# Mutating a nanobody against acetylglutamate kinase

The target was acetylglutamate kinase from Rhodospirillales.

Target sequence: MTDSADRRACHAPTIGDMEEMANEVLKELRETPFSQVVDQLLIRVMDFCDEEIEAEMGLESPYELLGLYSGVSMDKQSLFDMRTQPDMVFLYRRPILDYWCETGEDLRHVVRHVLIHEIGHHLGFSDEDMEAIENS

Starting nanobody, numbered sequentially along the chain: EVQLVESGGGLVQAGGSLRLSCAASGSVGSYELSRWYRQAPGKQRELVASITDFGRTKYVDSVKGRFTISRDNAENTLYLQMNSLKPEDTAVYYCWDLFKGNGYKQYWGQGTQVTVSS

This is the structural model for those sequences.
Amino acid sequence: MTDSADRRACHAPTIGDMEEMANEVLKELRETPFSQVVDQLLIRVMDFCDEEIEAEMGLESPYELLGLYSGVSMDKQSLFDMRTQPDMVFLYRRPILDYWCETGEDLRHVVRHVLIHEIGHHLGFSDEDMEAIENS
Amino acid sequence: EVQLVESGGGLVQAGGSLRLSCAASGSVGSYELSRWYRQAPGKQRELVASITDFGRTKYVDSVKGRFTISRDNAENTLYLQMNSLKPEDTAVYYCWDLFKGNGYKQYWGQGTQVTVSS
Repeated sequence: MTDSADRRACHAPTIGDMEEMANEVLKELRETPFSQVVDQLLIRVMDFCDEEIEAEMGLESPYELLGLYSGVSMDKQSLFDMRTQPDMVFLYRRPILDYWCETGEDLRHVVRHVLIHEIGHHLGFSDEDMEAIENS
Repeated sequence: EVQLVESGGGLVQAGGSLRLSCAASGSVGSYELSRWYRQAPGKQRELVASITDFGRTKYVDSVKGRFTISRDNAENTLYLQMNSLKPEDTAVYYCWDLFKGNGYKQYWGQGTQVTVSS
């Protein structure tokens, strides 16, 4: 009754496709209150979070995590942080595609939502503030 | 410091309803994931329901159609609406929240007793 996963694999966005999409979205976020941080972020797409992250966050399944901001908190930065690596935002391809298929939303909108959510959480934005950014 | 406080537990007859609340106090970051667990006497704690910051919900099979997890982000309060309660739902119910502030941190409530009499 349903199509096999093999027939649909040829049309699924690749890791590279999603990285390209995410970088385009990140550029658009320069026109938002995130402008001060977006140029300092690197995007990395992976199929799933690793097992250490799954355990650390208490996940019941790697499908529960769609993205992750990894970097030094703004309120804990010191003068020596000028030597640190750029902050990273991870996007987890398989959970994102799973959510996309479940909801039927536009994939670009899902990716944008995840990016806004992870960046906003790191910067301490409220859900209301992030919703306003998302709707702009 | 974040603290999770459950309320709304109690004694109820089979077929009845209860609404559990879990209020997060303190200076929180943003919520990522919330869950309700329960632990019956002599049994291990089990997952009952979860809700993500995207609104995606999941339930253990035994409560599907009877329990509803929800969250009011403005009040930082997690809810579990429990309908059509059965004696096997008797347990201590715990909330669990994952917040992002200076990193990700898990928080547990101390639990609220739900007792369903036949």

All structures and binding effects here were computed rather than measured, and may be mistaken.

## 1. L98F

Leu98, in the nanobody's CDR3, rested against target Met57 and was changed to phenylalanine. The mutation was predicted to destabilize the complex severely, so the starting sequence remained the working design. No reliable binding pose emerged; the space beside Met57 may be too tight for a rigid ring.

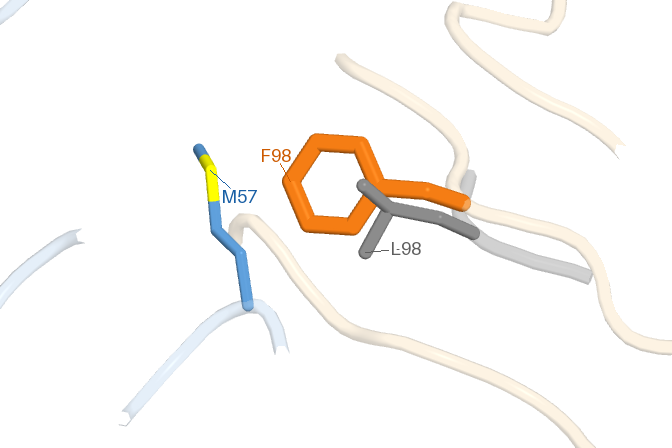
L98F beside target Met57, with the old side chain in gray, the new one in orange and target residues in blue. Each close-up shows one of several predicted models, with close polar atoms joined by dashes; only those that persist from model to model count as bonds in the text.

## 2. W96L

Leucine replaced CDR3 Trp96, which only grazed target Met57 and Gly58. Predicted binding was weaker, and tryptophan stayed. The variant could not be placed on the target with confidence. Such light contacts hardly explain the loss, though the large ring may help support the loop.

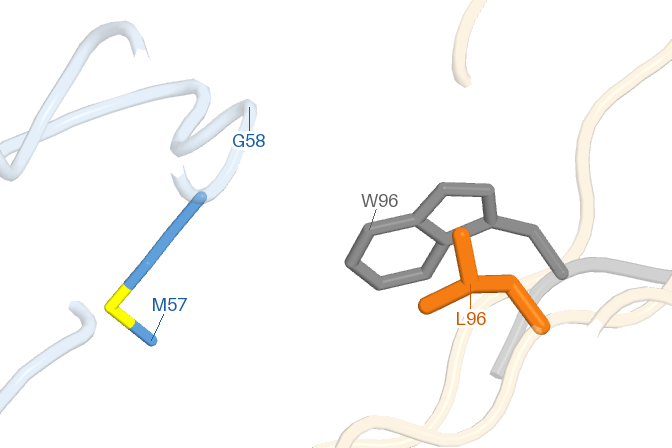
W96L with target Met57 and Gly58.

## 3. S50V

Ser50 in CDR2, in marginal contact with target Glu64, became valine. This was predicted to be harmful and was dropped. With no dependable pose, the cause was uncertain, but a branched, nonpolar group may suit the neighborhood of a carboxylate less well than a small hydroxyl.

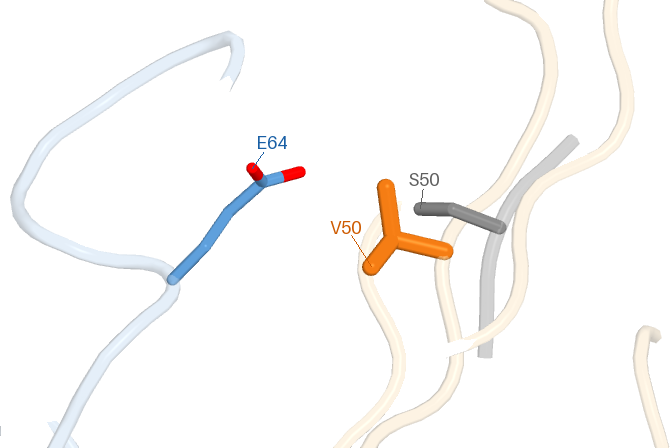
S50V near target Glu64.

## 4. Y104M

The ring of CDR3 Tyr104 lay against target Met57 and Leu68. With methionine in its place, predicted binding was greatly reduced, and the working design kept tyrosine. The new contacts could not be established. A flexible chain probably substituted poorly for a broad, flat surface spanning two hydrophobic residues.

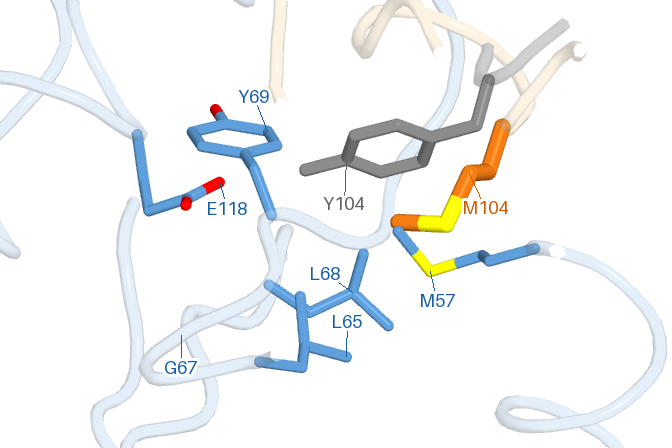
The Y104M variant laid onto the earlier design's pose, with target residues including Met57, Leu68 and Tyr69.

## 5. Q106L

Gln106 in CDR3 hydrogen-bonded to the backbone of target Glu56 and leaned on Met57. Changing it to leucine was predicted to be very harmful, so glutamine was retained. No trustworthy pose was found. Leucine is similar in size but has no polar group, which makes the backbone hydrogen bond a likely casualty.

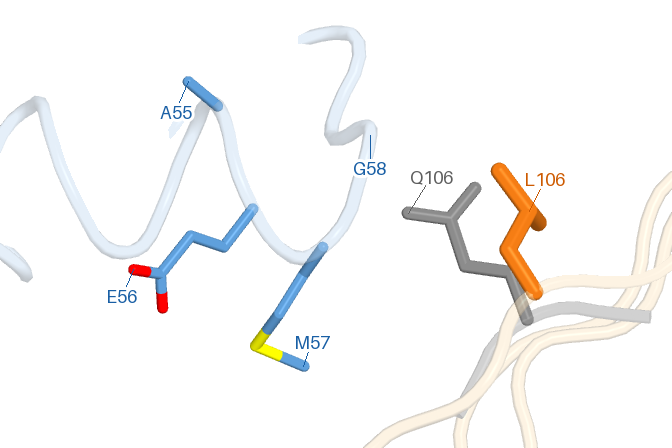
Q106L alongside target Ala55, Glu56, Met57 and Gly58.

## 6. S30Y

Tyrosine was introduced at CDR1 Ser30, which touched target His121. Predicted binding improved, and this variant became the working design.

Tyr30 also lay against His121, presumably offering the histidine ring more surface than serine had. Nearby, nanobody Glu32 lost its hydrogen bond to His121, nanobody Lys100 lost contact with the same residue, and nanobody Asp53 came close to the like-charged target Glu118. The gain apparently outweighed these costs.

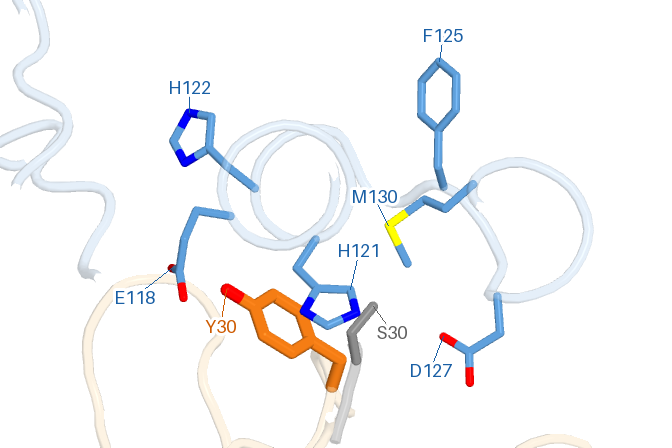
S30Y with target His121 and surrounding residues, including Glu118, His122 and Asp127.

## 7. Y104L

Nanobody Tyr104, spanning target Met57 and Leu68, was next changed to leucine. Much weaker binding was predicted, and the mutation was discarded. Leu104 reached Met57 but not Leu68, and nanobody Gln106 lost its own packing against Met57. As with methionine, being hydrophobic seemed insufficient without the reach and shape of a ring.

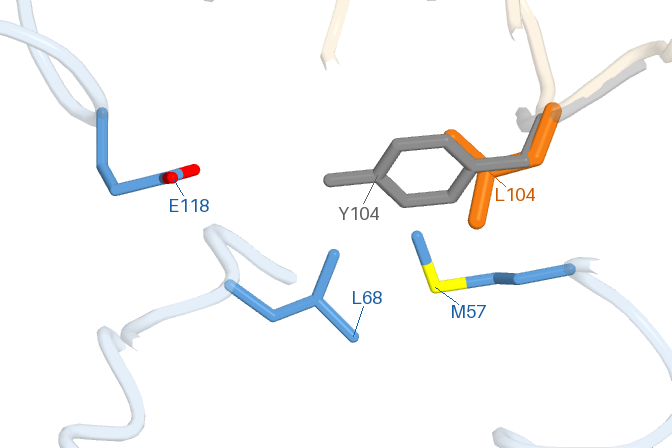
Y104L with target Met57, Leu68 and Glu118.

## 8. Y104W

Tryptophan took the place of the same nanobody tyrosine over target Met57 and Leu68. Predicted binding was essentially unchanged, and Tyr104 stayed in the working design.

Trp104 preserved both contacts, although nanobody Lys100 lost a hydrogen bond to the backbone of target Tyr69. Together, the three substitutions suggested that this position needs a large aromatic side chain, while the tyrosine hydroxyl is dispensable.

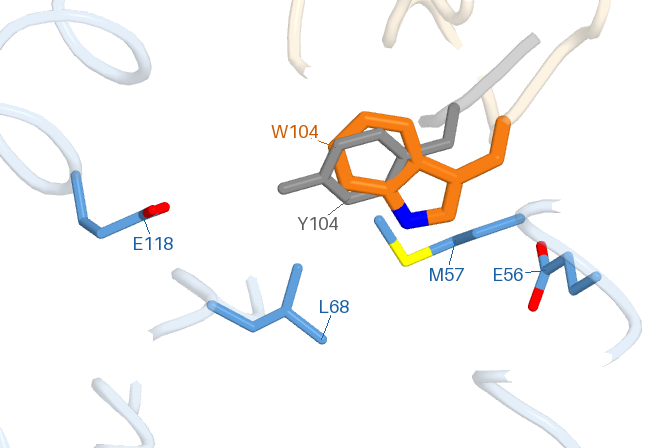
Y104W with target Glu56, Met57, Leu68 and Glu118.

## 9. R35K+F99L

CDR1 Arg35 became lysine and CDR3 Phe99 became leucine. The arginine had formed a salt bridge with target Glu64, hydrogen-bonded to the Gly58 backbone and pressed against Glu60; the phenylalanine had no consistent target contact. The pair was predicted to stabilize the complex, and both mutations were carried forward.

Lys35 kept the salt bridge and hydrogen bond but no longer lay against Glu60, while Leu99 made no lasting contact either. The contacts did not explain the gain, and neither mutation could be credited alone.

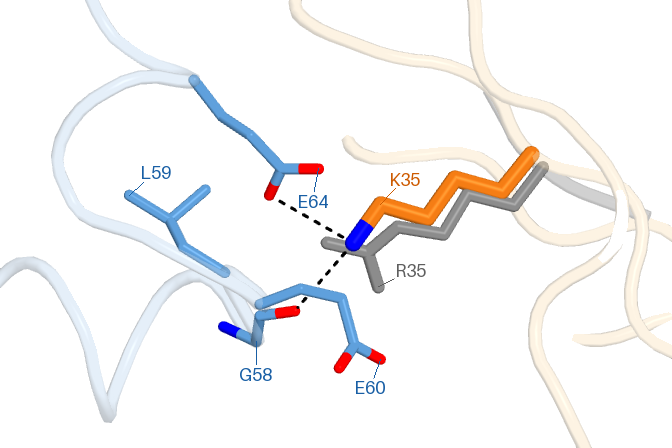
R35K with target Gly58, Leu59, Glu60 and Glu64.

## 10. F54Q+R56I

In CDR2, glutamine replaced Phe54 and isoleucine replaced Arg56. Phe54 had nestled against target Leu66, His113 and Val114, while Arg56 had lain on Tyr99 and formed salt bridges with Asp98 and Glu102. Predicted binding was reduced, and neither mutation was kept.

Gln54 touched target His113 and His117, with a backbone hydrogen bond to His113 and another hydrogen bond to Glu118. Ile56 contacted Leu66 and Tyr99, and nanobody Asp53 gained a backbone hydrogen bond to His117. These additions probably failed to repay the lost aromatic packing, the lost salt bridges, or both.

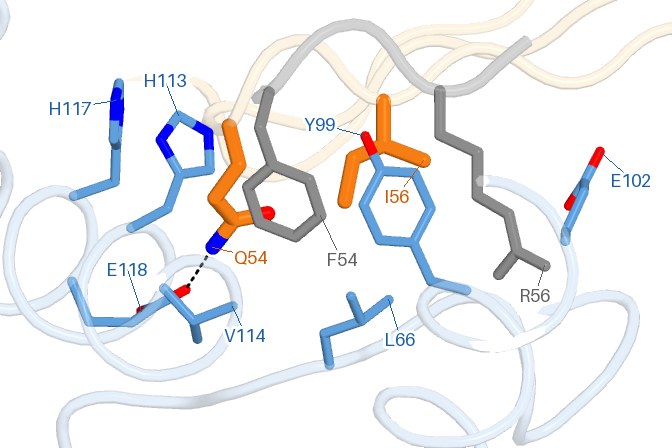
F54Q+R56I with target residues including Leu66, Tyr99, Glu102, His113 and Glu118.

## 11. D53Y+R56K

Nanobody Asp53, which only brushed target His117 and His121, became tyrosine, and Arg56, the partner of target Asp98, Tyr99 and Glu102, became lysine. The combination was predicted to destabilize the complex and was set aside.

Lys56 retained all three partners, Tyr53 settled against His117, and nanobody Glu32 gained a hydrogen bond to that histidine. Nothing in these contacts accounted for the loss or showed which mutation caused it.

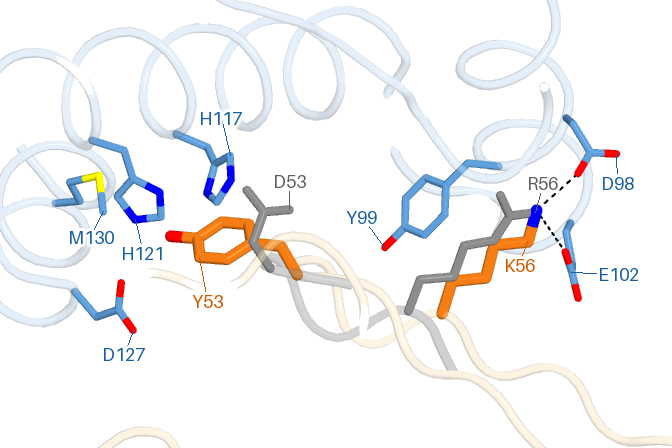
D53Y+R56K with target residues including Asp98, Tyr99, Glu102, His117 and His121.

## 12. E32R

CDR1 Glu32 touched target Leu65 and sat close to another negative charge, target Glu118. Swapping it for arginine gave stronger predicted binding, and the mutation joined the working design.

Arg32 kept the Leu65 contact, formed a salt bridge with Glu118 and hydrogen-bonded to the backbone of target Gly67. The likely benefit was that one charge reversal both removed a repulsion and supplied an attraction.

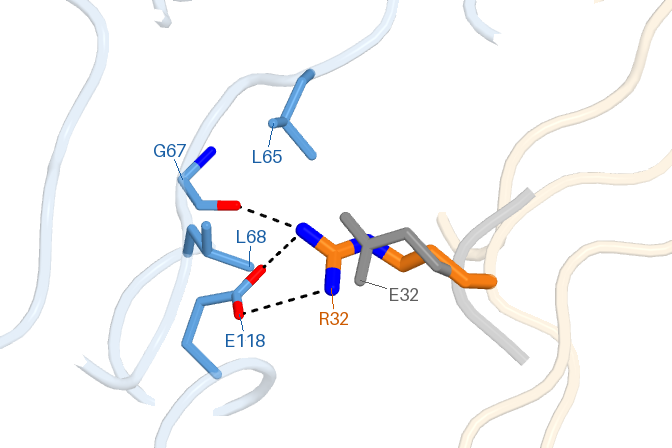
E32R with target Leu65, Gly67, Leu68 and Glu118.

## 13. Y30Q+D53G

Nanobody Tyr30 was changed to glutamine and Asp53 to glycine. By this stage Tyr30 both lay against and hydrogen-bonded to target His121, which Asp53 scarcely reached. Predicted binding was sharply reduced, so both residues stayed as they were.

The variant had no reliable pose. Losing the ring may have weakened the hold on His121, and glycine may have loosened CDR2, but the two effects could not be separated.

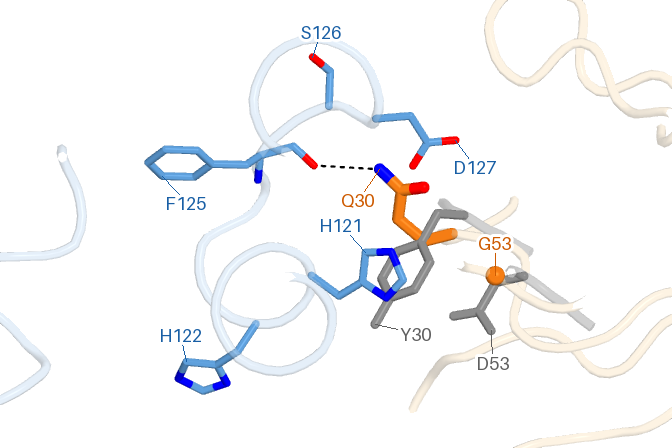
Y30Q+D53G with target His121, His122, Phe125, Ser126 and Asp127.

## 14. T52L

Thr52 in CDR2 had no persistent contact with the target. Leucine here was predicted to be helpful and was adopted.

Leu52 reached target Glu64, while nanobody Leu33 lost its contact with that residue. Nanobody Asp53 and Gln106 gained hydrogen bonds to the backbones of target Leu66 and Ala55, respectively. The longer side chain may have covered the nonpolar stem of Glu64 and subtly reseated the nanobody.

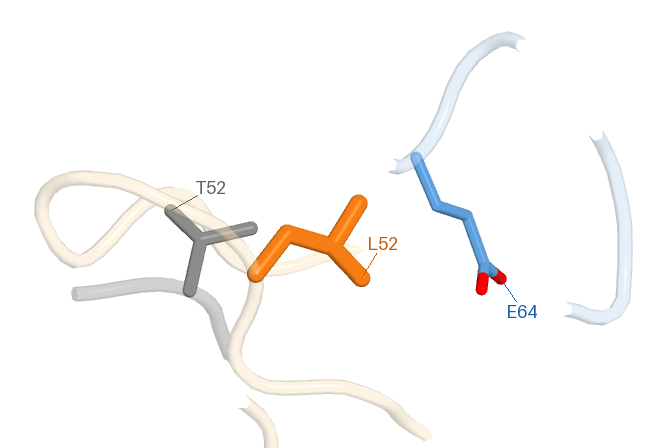
T52L beside target Glu64.

## 15. Y30H

Histidine replaced nanobody Tyr30, which held target His121 through packing and a hydrogen bond. The mutation was predicted to be harmless but brought no clear gain, so tyrosine remained. His30 kept the packing without the hydrogen bond, suggesting that a ring against His121 mattered more than the bond did.

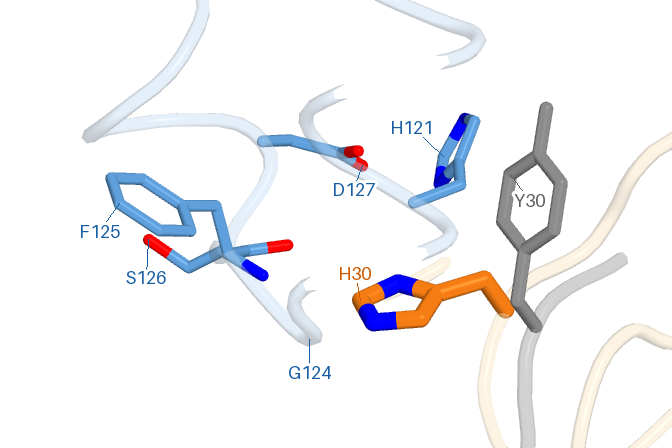
Y30H with target His121, Gly124, Phe125, Ser126 and Asp127.

## The final design and what the target favors

The best design overall was S30Y+E32R+R35K+T52L+F99L. Its predicted binding was far stronger than that of the starting nanobody, and its interface was modelled with confidence.

Final sequence: EVQLVESGGGLVQAGGSLRLSCAASGSVGYYRLSKWYRQAPGKQRELVASILDFGRTKYVDSVKGRFTISRDNAENTLYLQMNSLKPEDTAVYYCWDLLKGNGYKQYWGQGTQVTVSS

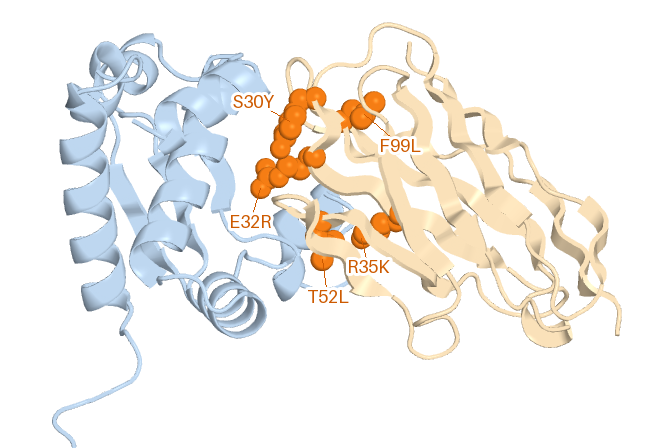
The whole final complex, with the target in pale blue, the nanobody in pale orange and the side chains that differ from the start as orange spheres.

The predictions favored positive charges facing this target's glutamates. In the final model, nanobody Arg32 paired with Glu118, Lys35 with Glu64, and both Arg56 and Lys58 with Glu102.

They also favored well-fitted packing: tyrosine or tryptophan at nanobody position 104 across target Met57 and Leu68, tyrosine or histidine at 30 against His121, leucine at 98 against Met57, leucine at 52 against Glu64, and tryptophan at 96 beside Gly58. Nanobody Phe54 covered target Leu66, His113 and Val114, though it was never changed alone. Among the polar contacts, nanobody Gln106 bonded to the target backbone at Ala55 and Glu56, and framework Tyr37 to target Glu60.

The predictions argued against an acidic residue at position 32, a non-aromatic one at 104, phenylalanine at 98, leucine at 96, and nonpolar replacements for Ser50 or Gln106. They also discouraged giving up the ring at 54 and the charge at 56 together, even in exchange for new hydrogen bonds.